# Binding the charged helical hairpin of a CT398-like protein

The target is a CT398-like coiled coil hairpin domain-containing protein from Pseudoclavibacter. The site lies on its helices, and the chemical problem is one of mixed surfaces. Arginines stand close to glutamates and aspartates, while small residues such as alanine and glycine leave shallow patches between them. A binder has to match charge with opposite charge and still find something greasy to rest against.

Target sequence: MRASPEIQRRLLDLAELDARRTRLQHRANTMPEQQQLKGMEQARVEHRAWVARATGALEDARAELKRVQDDTMLVEQRLERDRQRQSTSSSVKDVQGLESEIETLLRRRALLDDAQLEVMQRVEDAERELERATSAQAAVELDAEQLVTRRDAARAELQAEAKVIAGARKALLPGLPAELVELYERQRERYGVGAAELVGQVTTGSNVTLDAADVARILAASPDEVLLCPDSNAILVRTQRSASTAGARADDA

The binder is a 65-residue minibinder: a long first helix, an acidic loop and a second helix.

Starting sequence: MSKKIIFKVLLEFLIEQLAEAFQEYKFNREMFGDDDDDDDDDKNLKEKISEAIEDFFSLLRRYFK

Backbone model:
Amino acid sequence: MRASPEIQRRLLDLAELDARRTRLQHRANTMPEQQQLKGMEQARVEHRAWVARATGALEDARAELKRVQDDTMLVEQRLERDRQRQSTSSSVKDVQGLESEIETLLRRRALLDDAQLEVMQRVEDAERELERATSAQAAVELDAEQLVTRRDAARAELQAEAKVIAGARKALLPGLPAELVELYERQRERYGVGAAELVGQVTTGSNVTLDAADVARILAASPDEVLLCPDSNAILVRTQRSASTAGARADDA
Amino acid sequence: MSKKIIFKVLLEFLIEQLAEAFQEYKFNREMFGDDDDDDDDDKNLKEKISEAIEDFFSLLRRYFK
Repeated sequence: MRASPEIQRRLLDLAELDARRTRLQHRANTMPEQQQLKGMEQARVEHRAWVARATGALEDARAELKRVQDDTMLVEQRLERDRQRQSTSSSVKDVQGLESEIETLLRRRALLDDAQLEVMQRVEDAERELERATSAQAAVELDAEQLVTRRDAARAELQAEAKVIAGARKALLPGLPAELVELYERQRERYGVGAAELVGQVTTGSNVTLDAADVARILAASPDEVLLCPDSNAILVRTQRSASTAGARADDA
Repeated sequence: MSKKIIFKVLLEFLIEQLAEAFQEYKFNREMFGDDDDDDDDDKNLKEKISEAIEDFFSLLRRYFK
């Protein structure tokens, strides 16, 4: 494959843009704000579960209080009825039977009164726990919301830089032969680097020192010949920095 | 006693984590467009979905044990 030295040097600009894009993606994947949000996940779900449990406990306590209050009302209604019957009865046997039942009802009401106080304490404790849970959850979610805002701002900055890179890449590609771009993309996909500069005996893609025989062959090839790095298989671009001796160039071989 | 409420909380949190993973996936795709990085983005999304699902079932075992 053949291309002018100027066209070949533009591949280095393309490679730099692609390296910048790779570093940008690494930054996007390792954002501190996202790592901090990930670290908050357990606390966030735990506080939500705490609010849910506290809500359920309050509902359960209120339902029990209602049952105790309903039972108390039934006992009081029966007690009132028995007392009226006792006061209007002329039968000694009936009065004695009602007296016994009234005594039983009074003991049952006393037990229900004790239960009501206990359950009222449970309702109050559940109300306090729900308020504590709700306040704690709100604080955690505020912290998470602030991190989301910072992350989204940082993401917007990364997107703006990505647009600059994409625009520069789009402007560069029409000036390049399609066949050369296809080779560049194939080598970049397969080997990780599409193009590299030969600086002395060292390639920029792998930072490997090439054999002197390889360097001599590379420098002797026609300037228009597109070469592959014998080490990395990236397109190897010769520049002024590729000179094999102190300042001298022998580029017409 | 509050199993339905806890399950709903854990499920909603899973849905939020999945939505977050998709938002990150879309963000990465918008930054790079039609690049060859699609395979890495797809792999990362799969890993985050798998992690969120594993976390969900771990939390279920913790609260429903």

Nothing here was measured; the structures, the contacts and the rankings of binding all came from computation. Each design was compared with the parent sequence, meaning the best-ranked sequence so far, and its mutations were carried forward only if it ranked better.

## E16K and E20R

These two mutations reversed charges on helix 1, and the design ranked far worse. In the parent sequence, binder Glu16 formed a salt bridge with target Arg48, and Glu20 formed one with target Arg151. With Lys16 and Arg20, the model no longer settled on a trustworthy arrangement. The likely reason is repulsion, since both new side chains carry the same charge as the arginines they would face.

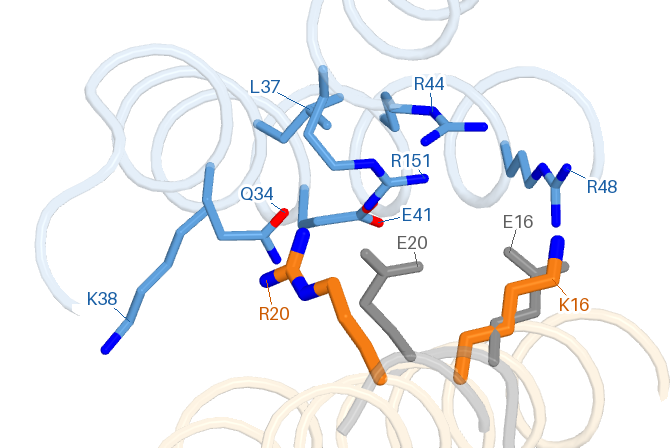
Close-up of E16K and E20R (old side chains gray, new ones orange) with target residues in blue, including Arg48 and Arg151. Each close-up shows one of several predicted models, with close polar atoms joined by dashes; a bond that most other predictions lack is treated as absent in the text.

## M31Y, E51Q and R62K

This design ranked worse. Met31, near the end of helix 1, had rested against target Leu24, Ala28, Leu158, Gln159 and Ala162; Tyr31 kept only the last two and added Lys163. On helix 2, Glu51 lost its salt bridge with target Lys38 on becoming Gln, whereas Lys62 kept Arg62's salt bridge with target Glu46. Nearby, binder Asp35 gave up target Arg21 and came close to Glu189, although Asp34 gained a salt bridge with Arg188. The loss at position 51 probably hurt, because neutral glutamine cannot replace a charge pair, but the three mutations were not separated.

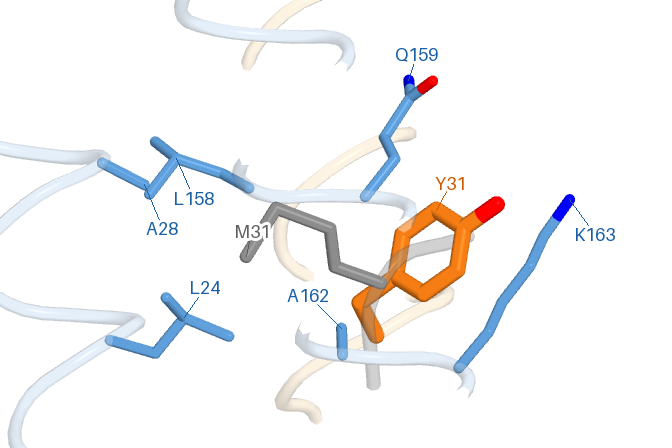
Close-up of M31Y with target residues including Leu24, Ala28, Leu158, Gln159 and Lys163.

## V9T, L10M and Y63T

The combination ranked worse. On helix 1, Thr9 still touched target Arg48 and added Ala52, while position 10 made only slight contact before and after, first with Val45 and then with Ala49. The clearer change was on helix 2, where Tyr63 had covered target Ala49 and Thr63 reached nothing steadily. Threonine is perhaps too small for that place, though the design cannot assign the blame.

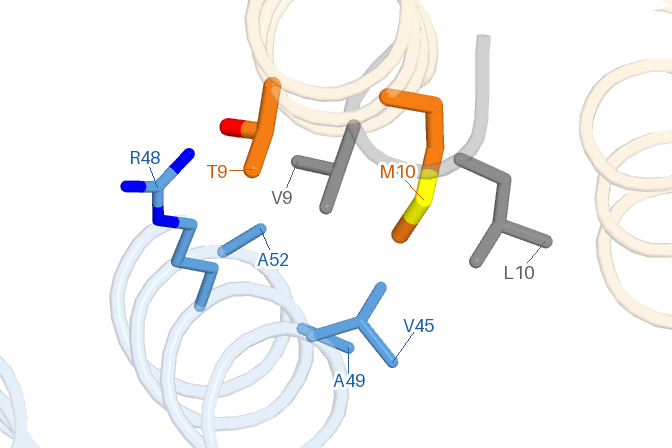
Close-up of V9T and L10M with target residues Val45, Arg48, Ala49 and Ala52.

## F13D and D36Q

This design ranked about the same as the parent sequence. Phe13, in the middle of helix 1, had lain against target Glu41 and Val45. Asp13 still touched both, but put a negative charge beside Glu41. In the loop, Asp36 had been near target Glu185 and Glu189; Gln36 escaped that like charge and just brushed Gln25. Binder Glu16 also gained a salt bridge with target Arg44. One unfavorable charge was added and another removed, which may be why the ranking held.

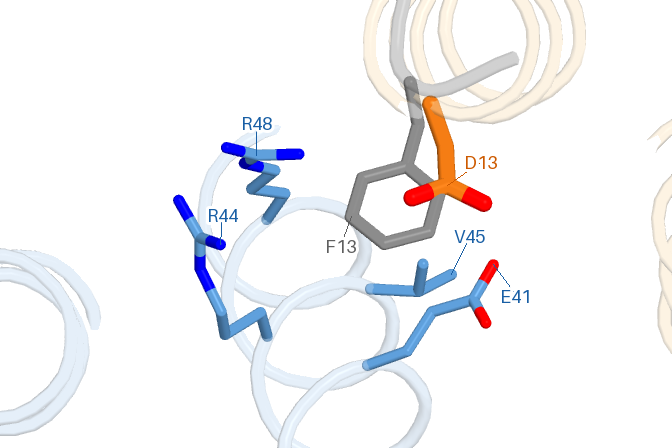
Close-up of F13D with target residues Glu41, Arg44, Val45 and Arg48.

## L10N and F13Y

Two helix 1 mutations, one polar and one a modest change of aromatic ring, gave a design that ranked far worse. Leu10 had only grazed target Val45, and Phe13 had rested on Glu41 and Val45. Afterward no reliable placement of the binder emerged, so there are no new contacts to read. The old ones do not explain so large a drop.

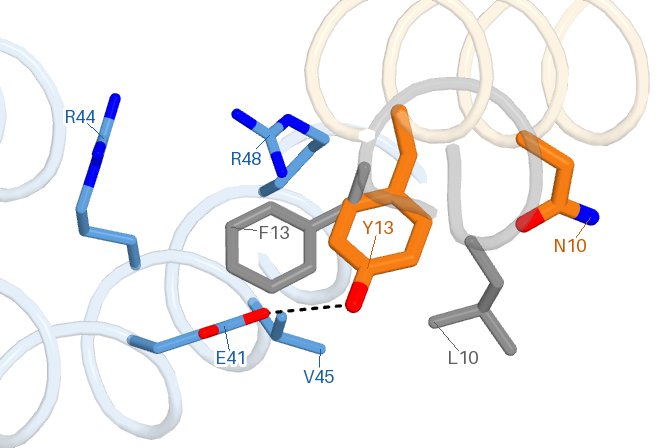
Close-up of L10N and F13Y with target residues Glu41, Arg44, Val45 and Arg48.

## F13L and M31Y

Here too the design ranked far worse. Leu13 replaced the ring over target Glu41 and Val45, and Tyr31 replaced the methionine that had touched Leu24, Ala28, Leu158, Gln159 and Ala162. The prediction gave no dependable bound structure, leaving the cause open. Tyr31 had now appeared in two lower-ranked designs, each time with other mutations.

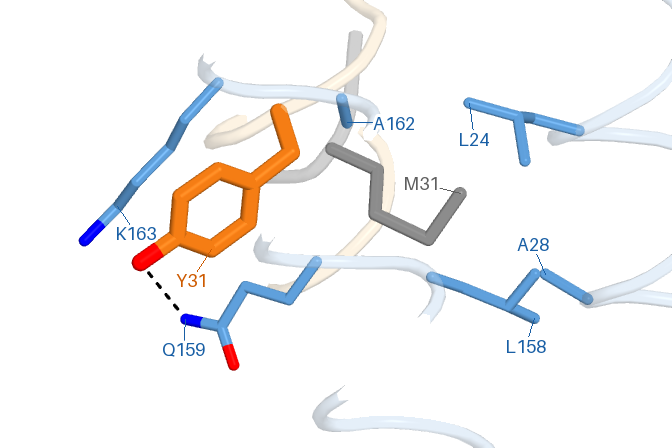
Close-up of M31Y, from the design that also carried F13L, with target residues including Leu24, Ala28, Leu158 and Gln159.

## D37E

Lengthening this loop acid by one carbon left the ranking essentially unchanged. Asp37 had skimmed target Gln25, and Glu37 formed a hydrogen bond with it. The longer side chain plausibly made the reach easier, but the extra bond brought no predicted benefit.

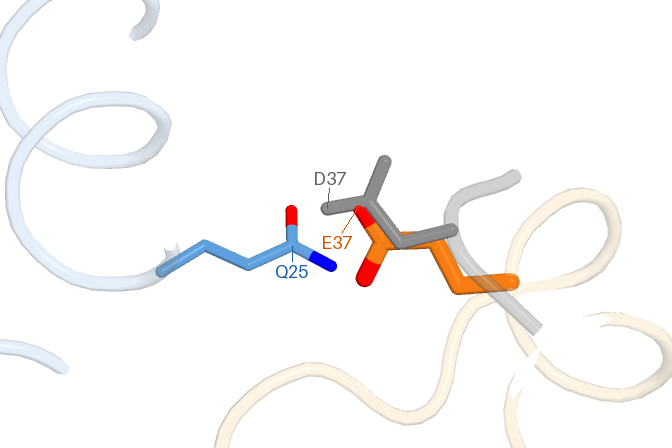
Close-up of D37E with target residue Gln25.

## E16R and R62P

This pair ranked far worse. Arg16 lost Glu16's salt bridge with target Arg48 and sat near both Arg44 and Arg48, gaining only a salt bridge with Glu141. Pro62, on helix 2, no longer held target Glu46. The whole binder shifted: Ser2 moved to Gly56 and Asp60, Ile5 exchanged Ala52 for Thr55, and Ile6 left Ala49 and Arg53. Like charge around position 16 probably contributed, but the proline's share is unknown.

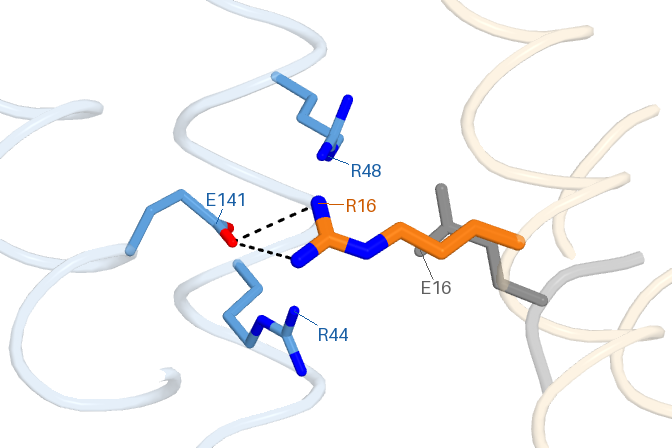
Close-up of E16R with target residues Arg44, Arg48 and Glu141.

## M1L, F13W and F32Y

The triple mutant ranked worse. Leu1 found target Glu59, which Met1 had not touched steadily. Trp13 stayed on Val45 and formed a hydrogen bond with Glu41. At the end of helix 1, Phe32 had covered target Arg21, Leu24 and Gln25, while Tyr32 kept only Gln25. Elsewhere, Ile6 lost Ala49 and Glu51 lost its salt bridge with Lys38. These losses fit the lower ranking without showing which mutation caused it.

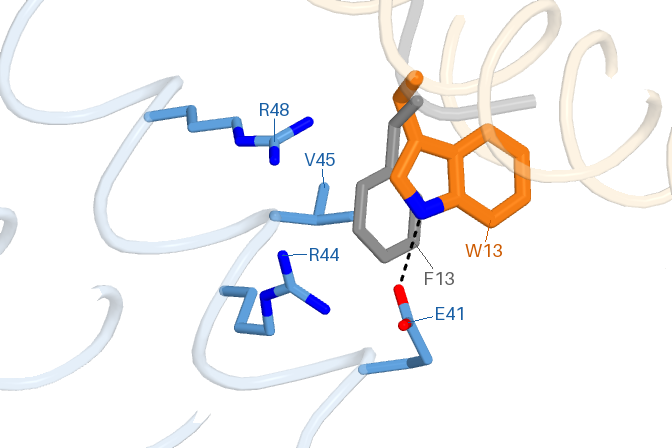
Close-up of F13W with target residues Glu41, Arg44, Val45 and Arg48.

## M31T

This single mutation ranked better, and Thr31 entered the parent sequence. Met31 had spread over target Leu24, Ala28, Leu158, Gln159 and Ala162; Thr31 touched Gln159 alone. Its neighbors also let go, with Phe27 losing Ala28 and Leu158 and Glu30 losing its hydrogen bond to Gln159. Fewer contacts accompanied a better rank, so the contacts do not explain this gain.

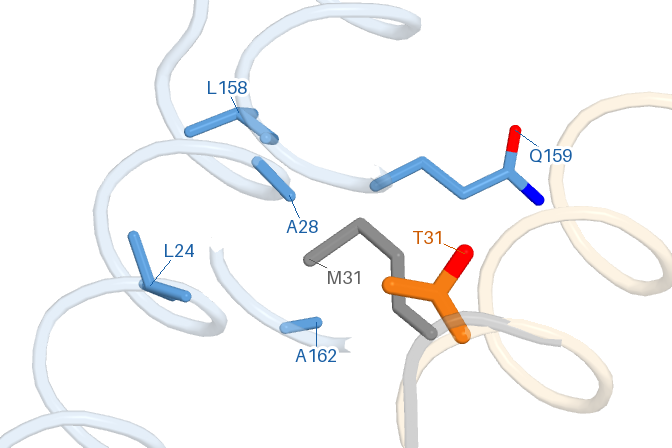
Close-up of M31T with target residues Leu24, Ala28, Leu158, Gln159 and Ala162.

## M1S, V9A and R62K

This design ranked better, and all three mutations were carried forward. Ser1 brushed target Asp60. On helix 1, Val9 had rested on Arg48, whereas the smaller Ala9 only skimmed Arg48 and Ala52. Lys62 preserved the salt bridge with target Glu46. Around them, Ser2 reached Gly56, Ile5 reached Thr55 and Ile6 reached Ala52, while Asp35 and Asp55 lost salt bridges with Arg188 and Lys38. The smaller side chain at position 9 may have allowed a closer fit, but the gain belongs to the group.

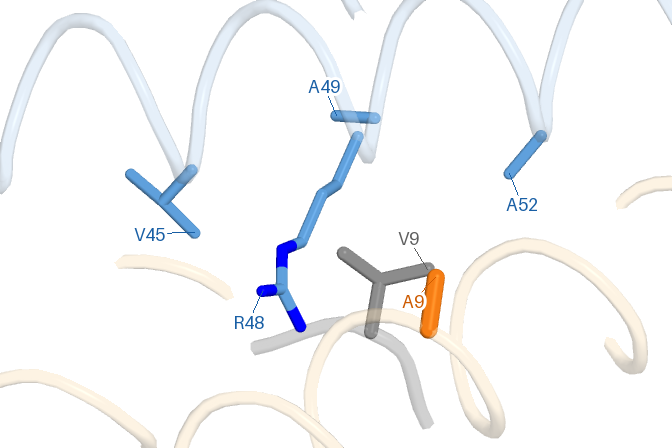
Close-up of V9A with target residues Val45, Arg48, Ala49 and Ala52.

## I5Y and L59N

The pair ranked better, and both mutations joined the parent sequence. Ile5, near the start of helix 1, had touched target Ala52 and Thr55. Tyr5 kept both, extended to Gly56 and Glu59, and formed a hydrogen bond with Glu59. On helix 2, Asn59 held the same place against Val45 as Leu59 had. Lys4 gained a salt bridge with Glu59, although Lys62 lost its own with Glu46. Tyrosine's larger, partly polar side chain probably suits this mixed patch, but L59N was not tested apart from it.

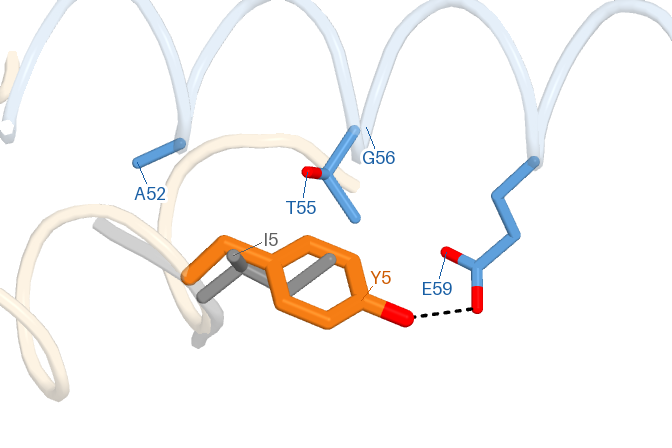
Close-up of I5Y with target residues Ala52, Thr55, Gly56 and Glu59.

## E20G and Q23N

This design ranked about the same. Glu20's salt bridge with target Arg151 disappeared with Gly20, and Asn23 lost Gln23's faint contact with Arg151, Asp152 and Arg155. By prediction, then, this edge of helix 1 could give up contacts at little cost, perhaps because the charge pair there contributed little.

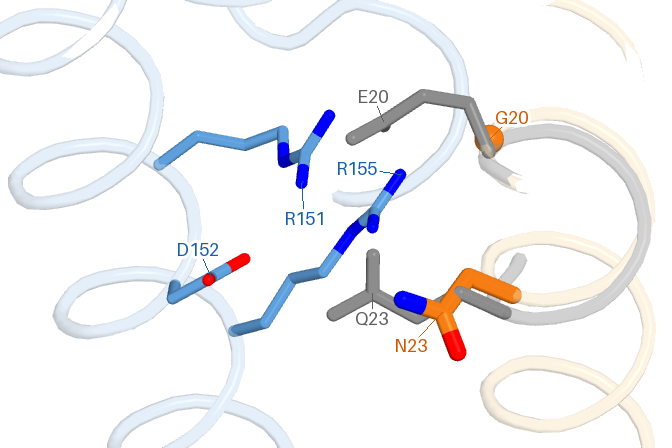
Close-up of E20G and Q23N with target residues Arg151, Asp152 and Arg155.

## F27K

The design ranked worse. Phe27, on helix 1, had lain against target Ala28, Arg155 and Leu158. Lys27 was left close to Arg155, and binder Phe32 lost its contact with Ala28 and its backbone's hydrogen bond to Arg21. Placing a positive charge beside an arginine, in place of a greasy ring, is the likely fault.

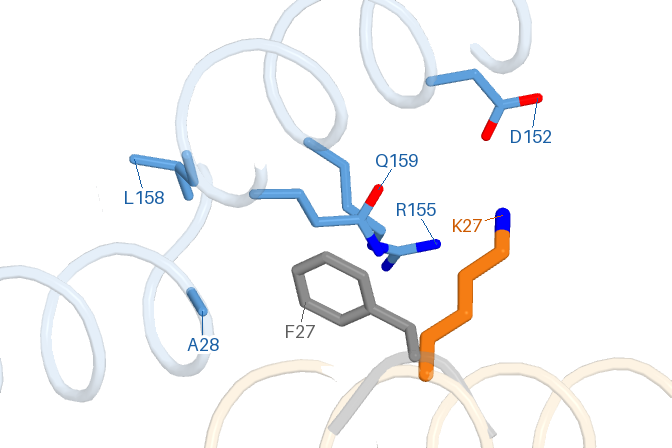
Close-up of F27K with target residues including Ala28, Arg155 and Leu158.

## E30Q and D36S

There was no real change in rank. Gln30 brushed target Gln159 just as Glu30 had. In the loop, Ser36 lost Asp36's hydrogen bond to Gln25 and merely grazed it, and the backbone of Phe32 lost its bond to Arg21. Serine's shorter side chain may explain the weaker reach, which evidently mattered little to the prediction.

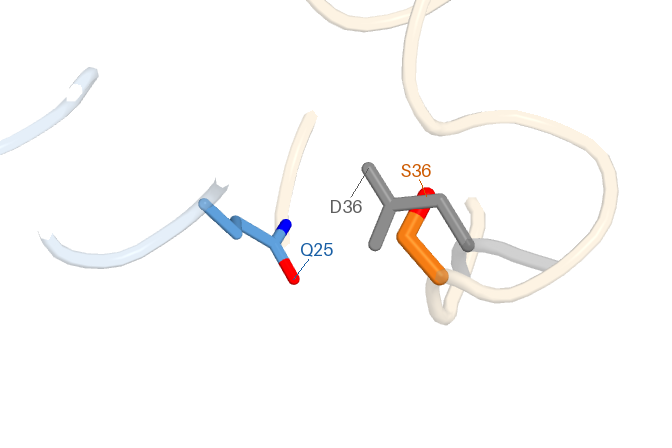
Close-up of D36S with target residue Gln25.

## E20D, F27Y and Y63F

Three conservative mutations left the ranking about level. Asp20 kept the salt bridge with target Arg151 and added a hydrogen bond to Gln34. Tyr27 stayed on Arg155, exchanged Ala28 and Leu158 for Gln159, and bonded to the backbone of Arg155. On helix 2, Phe63 kept all of Tyr63's contacts with Val45, Glu46 and Ala49. Charge and aromatic character were retained, which plausibly explains the steady result.

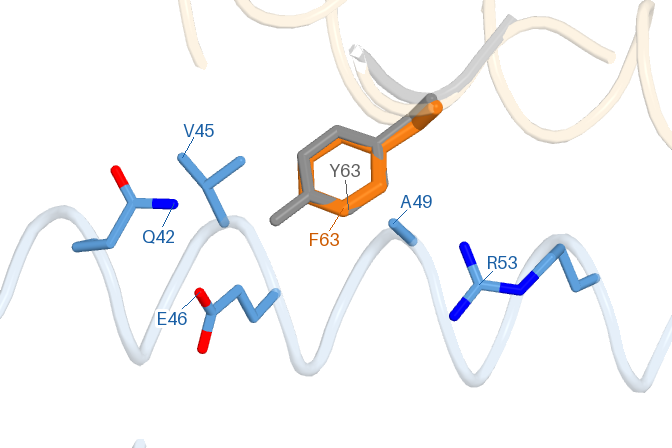
Close-up of Y63F with target residues including Val45, Glu46 and Ala49.

## F32Y

On its own, this mutation ranked about the same. Phe32 had covered target Arg21, Leu24, Gln25 and Ala28, with its backbone bonded to Arg21. Tyr32 gave up Arg21 but kept the other three, and its side chain bonded to the backbone of Leu24. The retained aromatic ring probably preserved most of the fit.

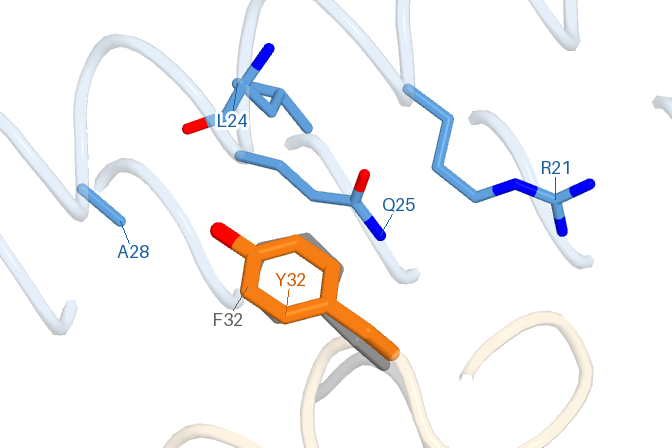
Close-up of F32Y with target residues Arg21, Leu24, Gln25 and Ala28.

## L10I

This swap also ranked about the same. Leu10 had barely met target Val45, and Ile10 made no lasting contact, while Lys62 regained its salt bridge with Glu46. Two greasy side chains of equal size would be expected to behave alike here.

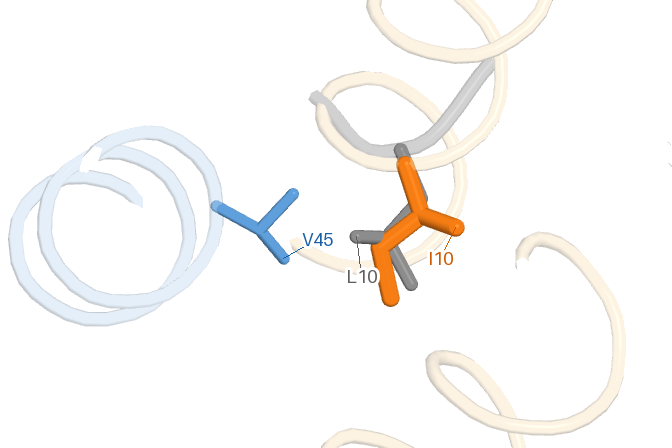
Close-up of L10I with target residue Val45.

## The best-ranked sequence

The best sequence was the parent carrying M1S, I5Y, V9A, M31T, L59N and R62K. It ranked far better than the starting sequence, with a confidently predicted interface.

Final sequence: SSKKYIFKALLEFLIEQLAEAFQEYKFNRETFGDDDDDDDDDKNLKEKISEAIEDFFSNLRKYFK

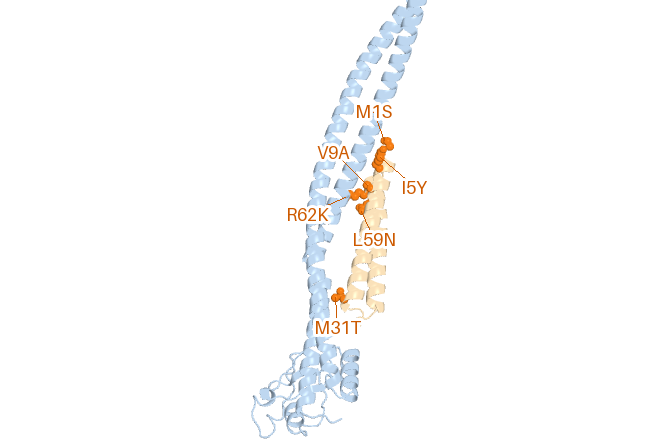
The whole final complex, with the target pale blue, the binder pale orange and the side chains that differ from the start shown as orange spheres.

## What this target wants from a binder

The predictions favor a first helix that carries most of the interface. Near its start, position 5 suits a tyrosine that can cover Ala52, Thr55 and Gly56 and bond to Glu59, though that gain came together with L59N. Position 9 accepted a small alanine within a successful group.

Farther along, position 16 should stay acidic, facing Arg44 and Arg48: both designs with a basic residue there fell far, although each had a second mutation. Position 20 is more forgiving. Aspartate and even glycine held rank in combinations, but arginine appeared in a failed pair.

Position 27 favors an aromatic ring against Arg155, and lysine should be avoided. Position 32 accepts phenylalanine or tyrosine. At 31, threonine outranked methionine, while tyrosine appeared only in lower-ranked combinations. Position 10 tolerated isoleucine; asparagine and methionine there came only in designs that lost ground. Position 13 remains unresolved, since its substitutions were always paired with others.

On helix 2, position 63 suits an aromatic side chain over Val45, Glu46 and Ala49, and lysine serves at 62, near Glu46. The loop around 36 and 37 tolerated small changes near Gln25. Above all, the predictions advise against placing positive charge beside the target's arginines, and against judging a mutation by its number of contacts alone.